A lysine projects from a helix of the target, an ABM domain-containing protein from Bacillota, placing a positive charge close to two phenylalanines. This meeting of charged and hydrophobic groups is the setting for a series of swaps in a 90-residue minibinder.

The target sequence is: MIKIVAKNTIKIEEKETYIKLAKELIEKSRQEAGCISYSLFEDLNDESVLTFIEEWQDQKAIDLHNNSDHFKLLFPLLVNLSVGSFEVNLYKEV

The starting binder sequence is: MSDEEIREMLNRVVRRVRERMGIREPVEVQMMQVGNGHLVPIKTRKGKYLVVLGRSYEDPYRFTGTLTLPDGRDYDVDVNARRGEVIIRE

Predicted complex (target, then binder):
Amino acid sequence: MIKIVAKNTIKIEEKETYIKLAKELIEKSRQEAGCISYSLFEDLNDESVLTFIEEWQDQKAIDLHNNSDHFKLLFPLLVNLSVGSFEVNLYKEV
Amino acid sequence: MSDEEIREMLNRVVRRVRERMGIREPVEVQMMQVGNGHLVPIKTRKGKYLVVLGRSYEDPYRFTGTLTLPDGRDYDVDVNARRGEVIIRE
């Protein structure tokens, strides 16, 4: 199991649109066989910081997700609504 | 490969995409690493492109993946970082 924490600062005026697109990405990602969980969270100290927290079975599952139609369609749209880059960290359980 | 070598390789990929797609205007580019994958969204006036590359397990200087066009078509991308080669195939 691999956990992904993908932190993103959004353009605050675009927050509603971002969440709407993110919910579509989440719904379709949760249907992938290798997806254990996929959710979006708001930072309690900064409402412009939204973080995806994801769990995948293995790296192969992540590779399939990165090449999925829904990811390729929706991810660039989310990037367009963001300030700067995503901060992405991967973890394994100890 | 060092982070600097990877950044140089990804910059070369972006330049080759622009040449192959006829993109002459300034573009907005992000470069993100997710495990062994590299995600490079490119925003242009023609629309949004996405490069997804995976590093070869057998050769750490080879990368393969796709370029997705704004209309959803995928082109194959093959990178040989030792030779500075980026091949994009329809």

All structures here are predicted, and every statement about binding rests on a computed assessment of their interfaces, with nothing measured. Each trial modifies the best design so far, called the parent, and is compared with it.

## Trial 1: Thr66 to Leu

Binder Thr66 lies on strand 4, with unknown contacts because the starting design has no reliable placement on the target. Leucine here likely makes a poorer binder than the parent, according to the prediction. The variant's placement is also uncertain, so contacts cannot explain the result, and Thr66 stays.

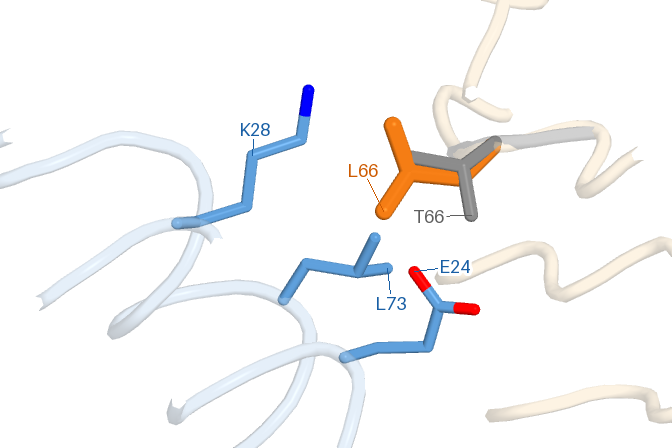
Thr66 to Leu, with the old binder laid onto the new pose, shows the old side chain in gray, the new in orange and target Glu24, Lys28 and Leu73 in blue. These views use one predicted model apiece and draw its polar contacts as dashes; only those that persist from model to model count as bonds in the text.

## Trial 2: Leu39 to Val

Binder Leu39, on strand 2 and likewise without assignable contacts, is shortened to valine. The variant's predicted engagement with the target fades. Neither design settles into a trustworthy pose, leaving the cause open, and the swap is dropped.

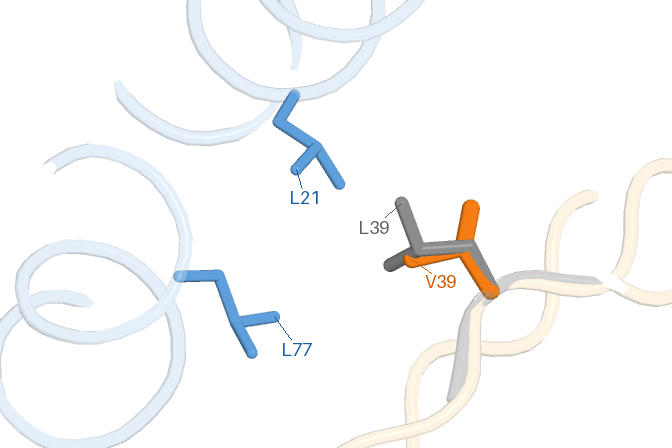
Leu39 to Val is shown with target Leu21 and Leu77, the old binder laid onto the new pose.

## Trial 3: Gly37 to Asp

Binder Gly37, on strand 2, has no side chain and no established partner. Once it becomes aspartate, the binder is expected to grip the target far more tightly than the parent does. A defined pose appears, in which Asp37 rests against target Asn66 and hydrogen bonds to it. That bond, perhaps helped by a stiffer strand, seems to outweigh the like charge of nearby target Asp63. This variant becomes the parent.

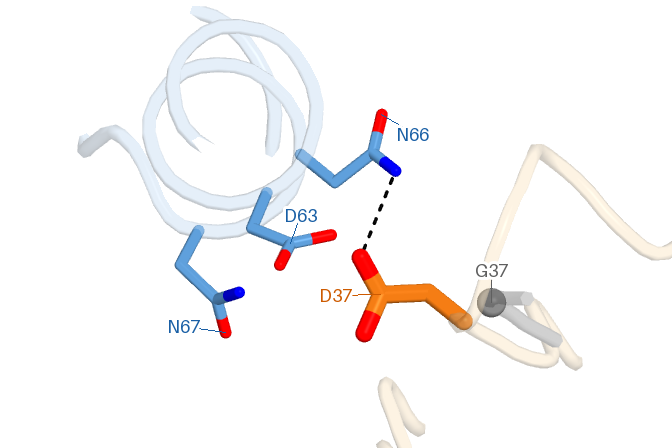
Gly37 to Asp is shown with target Asp63, Asn66 and Asn67.

## Trial 4: Asp74 to Met

Binder Asp74, on strand 5, forms a salt bridge with target Lys72 while lying near the similarly charged Asp69. As a variant of the parent, Asp74 to Met is predicted to be a much weaker binder. It can no longer be placed reliably, suggesting that this parent depends on the salt bridge. Asp74 is retained.

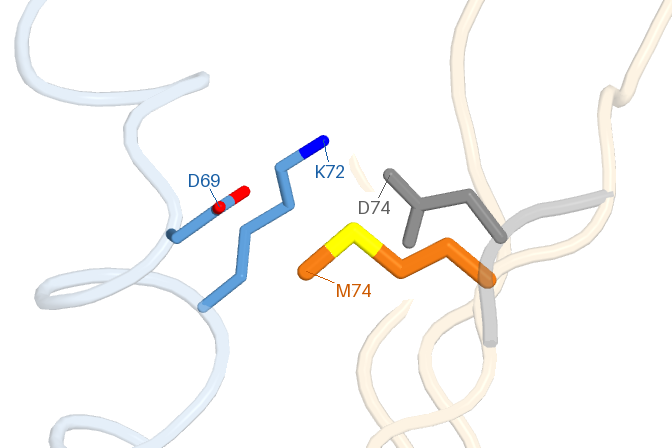
Asp74 to Met is shown with target Asp69 and Lys72.

## Trial 5: Val34 to Leu

Binder Val34, on strand 1, only grazes target Ile4, Gln59, Ile62, Asn66 and Val88. Compared with the parent, the binder carrying leucine shows a loss of predicted affinity. Leu34 packs against target Ile4 and Asn66 and makes a backbone hydrogen bond to the latter. These added contacts do not explain the loss, and valine stays.

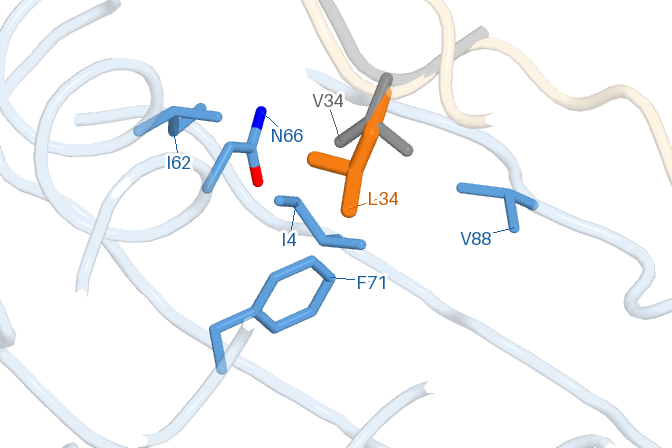
Val34 to Leu is shown with target Ile4, Ile62, Asn66, Phe71 and Val88.

## Trial 6: Gln30 to Glu

Binder Gln30, on strand 1, lies against target Ser85 and hydrogen bonds to it and to the backbone of Gly84. Glutamate here is computed to give a far poorer binder than the parent, with no dependable pose. Although similar in shape, glutamate adds a charge and cannot donate a side-chain hydrogen bond, which probably makes it a poor partner for this target loop. The swap is discarded.

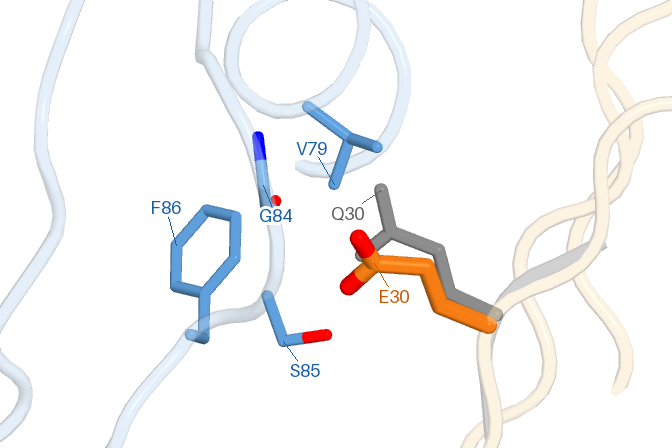
Gln30 to Glu is shown with target Val79, Gly84, Ser85 and Phe86.

## Trial 7: Asp74 to Leu

Binder Asp74, still paired with target Lys72 and close to Asp69, is now exchanged for branched leucine. Modelled engagement with the target fades sharply, and the pose becomes uncertain. Two differently shaped hydrophobic residues thus fare alike in this parent, pointing to the lost salt bridge as the likely cause. The parent is unchanged.

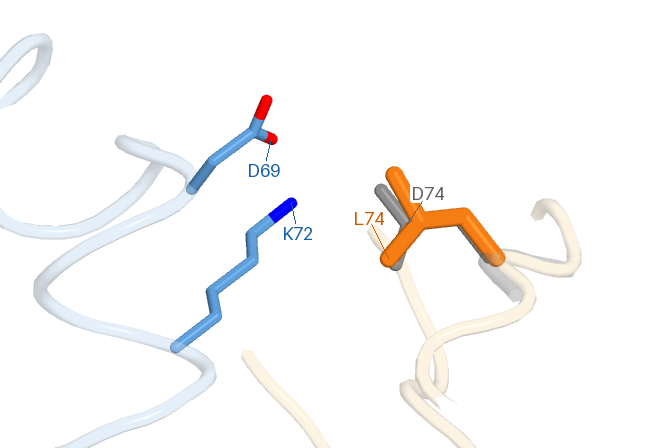
Asp74 to Leu is shown with target Asp69 and Lys72, the variant laid onto the earlier design's pose.

## Trial 8: Gln30 to Thr and Asp37 to Gln

Binder Gln30 hydrogen bonds to target Gly84 and Ser85, while binder Asp37 bonds to target Asn66 near Asp63. Once both swaps are made, the binder is expected to hold the target more loosely than the parent does. Thr30 still touches Ser85 but lacks the hydrogen bonds, whereas Gln37 keeps the bond to Asn66 and leans on Asp63. Threonine's shorter reach may be responsible, but neither swap is isolated, and neither is kept.

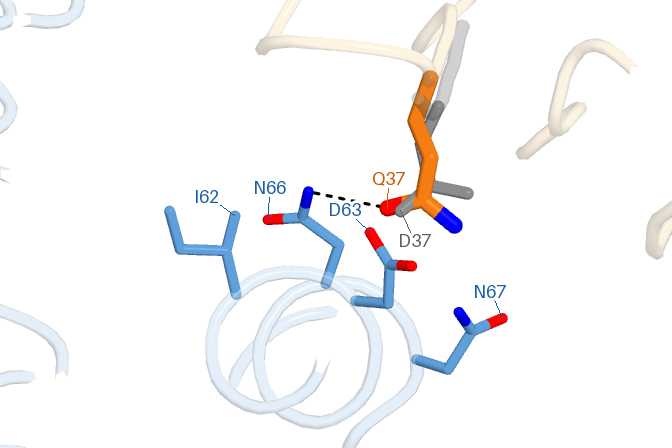
Asp37 to Gln is shown with target Ile62, Asp63, Asn66 and Asn67.

## Trial 9: Lys43 to Leu

Binder Lys43, on strand 2, hydrogen bonds to target Asn80. The leucine variant is predicted to be a weaker binder than the parent. Leu43 packs against target Val79 and Asn80; elsewhere, binder Leu50 reaches target Phe71 and binder Gln30 loses its bond to Ser85. The extra packing apparently does not replace what the lysine's amino group provides, and Lys43 stays.

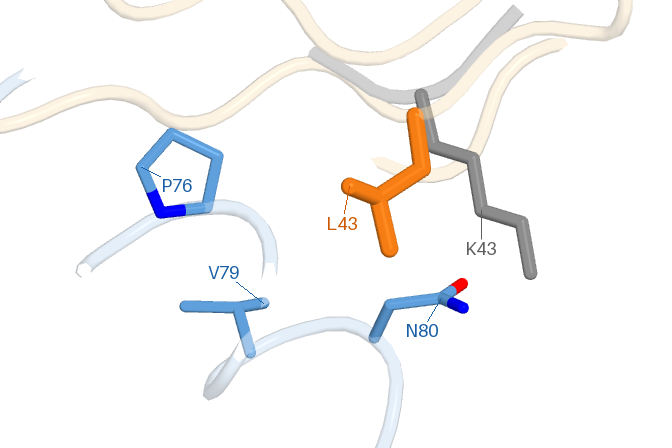
Lys43 to Leu is shown with target Pro76, Val79 and Asn80.

## Trial 10: Pro41 to Gln

Binder Pro41, on strand 2, sits against target Phe75 and Val79. Relative to the parent, the binder carrying glutamine shows a large loss of computed affinity and has no credible pose. A flexible polar amide probably suits this hydrophobic patch less well than a compact ring, and proline may also help shape the strand. Pro41 is retained.

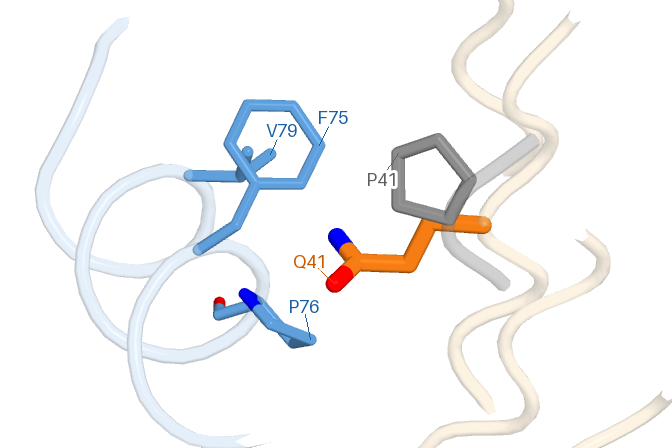
Pro41 to Gln is shown with target Phe75, Pro76 and Val79.

## Trial 11: Lys48 to Val

Binder Lys48, on strand 3, lies across target Pro76, Leu77 and Asn80. Valine here is predicted to make a far better binder than the parent. Val48 contacts target Pro76, Val79 and Asn80, and plausibly helps by bringing an uncharged, strand-favoring residue to a largely nonpolar patch.

The wider interface shifts too. Binder Gln30 trades its bond to target Ser85 for one to the Phe86 backbone, binder Met32 meets target Val88, and binder Leu39 meets target Asn66, while binder Leu39 and Pro41 leave Phe75. Val48 is carried forward.

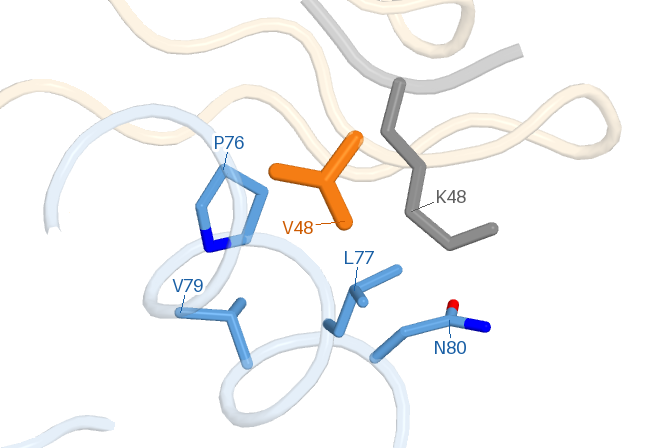
Lys48 to Val is shown with target Pro76, Leu77, Val79 and Asn80.

## Trial 12: Gly54 to Ile and Asp74 to Met

Binder Gly54, on strand 3, has no consistent contact, while binder Asp74 maintains its salt bridge to target Lys72. With both swaps, predicted engagement with the target intensifies. Ile54 packs against target Asp63 and Asn67, and Met74 against target Asp69, Lys72 and Leu73. Binder Val34 gains a backbone hydrogen bond to target Gln59, binder Tyr57 meets target Lys60, and binder Thr66 bonds to target Lys72.

Met74 alone fares badly in the earlier parent, so Ile54, Val48 or both may secure the pose enough to make the salt bridge dispensable. Credit cannot be divided between the two swaps, and both enter the parent.

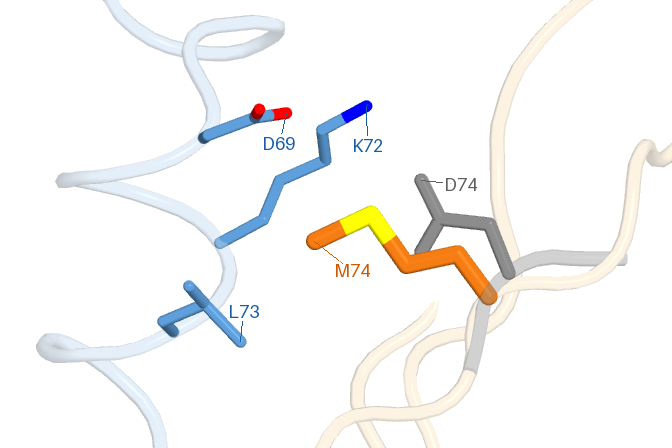
Asp74 to Met is shown with target Asp69, Lys72 and Leu73.

## Trial 13: Leu50 to Phe

Binder Leu50, on strand 3, touches target Lys72, Phe75 and Pro76. The phenylalanine variant is modelled as about as effective a binder as the parent. The ring keeps those contacts and adds target Phe71, but binder Val34 loses its bond to Gln59 and binder Val48 parts from Val79. Gains and losses may cancel, and Leu50 stays.

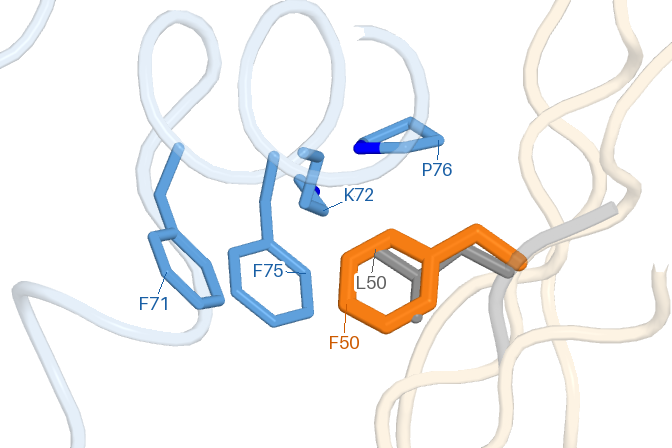
Leu50 to Phe is shown with target Phe71, Lys72, Phe75 and Pro76.

## Trial 14: Gly72 to Glu

Binder Gly72, on strand 5, just brushes target Leu73. With glutamate in its place, the binder is expected to grip about as tightly as the parent. Glu72 rests on Leu73, but a charged side chain probably gains little from a nonpolar partner. The swap is not adopted.

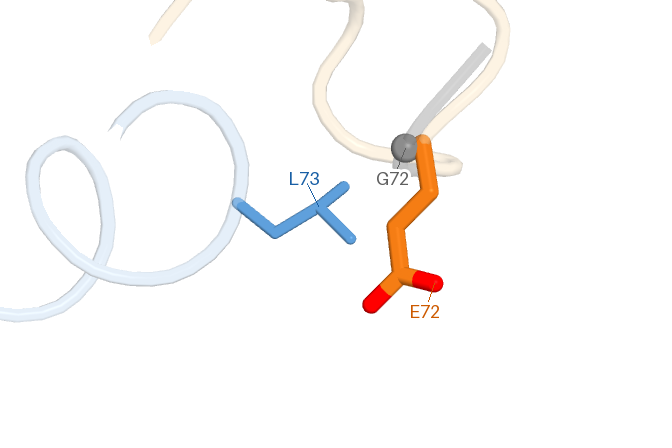
Gly72 to Glu is shown with target Leu73.

## Trial 15: Asp37 to Lys and Leu39 to Ile

On strand 2, binder Asp37 touches target Asp63 and hydrogen bonds to Asn66, while binder Leu39 packs against target Asn66 and Phe71. Compared with the parent, the double variant shows a large loss of predicted affinity and cannot be placed reliably, even though lysine should complement Asp63. Disturbed bonding to Asn66 could contribute, as could branching near the backbone at position 39, a feature shared with the earlier valine. The effects cannot be separated, and both swaps are dropped.

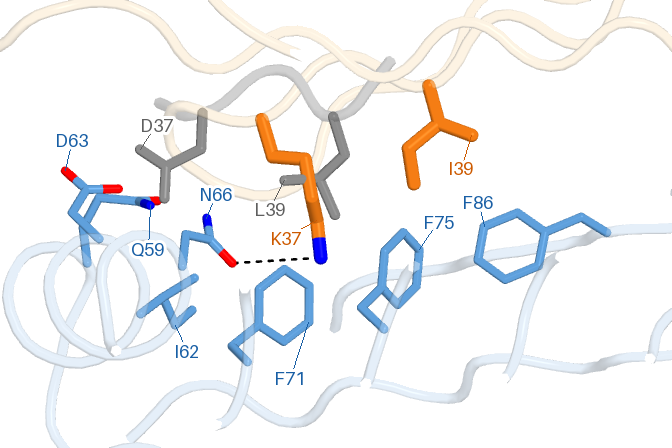
Asp37 to Lys and Leu39 to Ile are shown with target residues including Asp63, Asn66, Phe71 and Phe75.

## Trial 16: Tyr57 to Asp

Binder Tyr57, in a loop, lies against target Lys60 and hydrogen bonds to Asp63. Aspartate here is predicted to be on par with the parent. Asp57 forms a salt bridge with Lys60, which may offset losing the tyrosine's contacts and the bond from binder Val34 to target Gln59. Tyr57 stays.

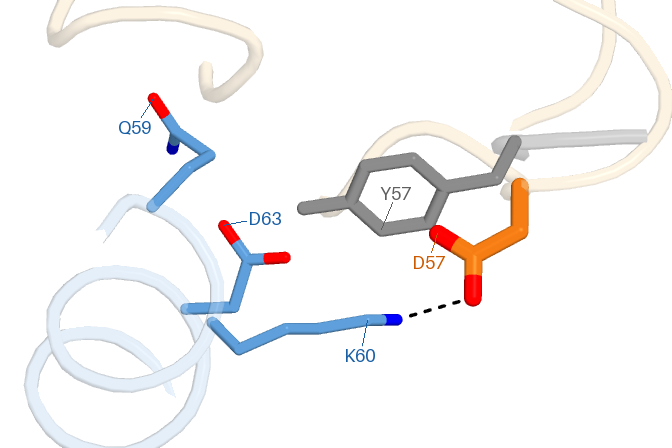
Tyr57 to Asp is shown with target Gln59, Lys60 and Asp63.

## What the predictions favor

The best design is that of trial 12, which carries Gly37 to Asp, Lys48 to Val, Gly54 to Ile and Asp74 to Met. It has a confidently modelled interface and is predicted to bind far better than the start.

Its sequence is: MSDEEIREMLNRVVRRVRERMGIREPVEVQMMQVGNDHLVPIKTRKGVYLVVLIRSYEDPYRFTGTLTLPDGRMYDVDVNARRGEVIIRE

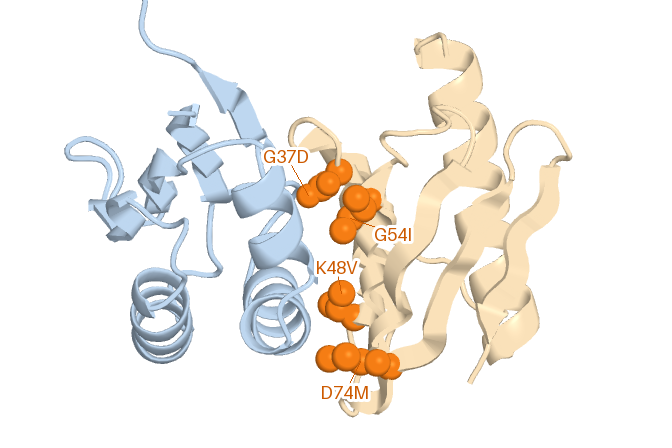
The final complex shows the target in pale blue and the binder in pale orange, with side chains that differ from the start as orange spheres.

The predictions favor binder strands that present a hydrophobic face to the target surface around Phe71, Phe75, Pro76 and Val79. Binder Met32, Leu39, Pro41, Val48 and Leu50 supply that face, and Val52 and Ile54 extend it toward target Asn66 and Asn67. Position 48 does much better with valine than lysine, while position 50 tolerates an aromatic ring.

Around this face, they favor hydrogen bonding side chains: binder Gln30 to the target loop at Gly84 and Phe86, Asp37 to target Asn66, and Lys43 to the target backbone at Val79 and Ser82. Target Lys72 can be met by a salt bridge from binder Asp74 or by packing from Met74, although methionine succeeds only in designs that also hold Val48 and Ile54. Binder positions 57 and 72 accept acidic residues without clear benefit.

The predictions argue against glutamate at binder position 30, glutamine at 41, leucine at 34 or 43, and Lys37 combined with Ile39, as well as Leu66 or Val39 in the starting design. Added contacts alone are a poor guide here, and the favored designs keep the hydrophobic center and its polar anchors together.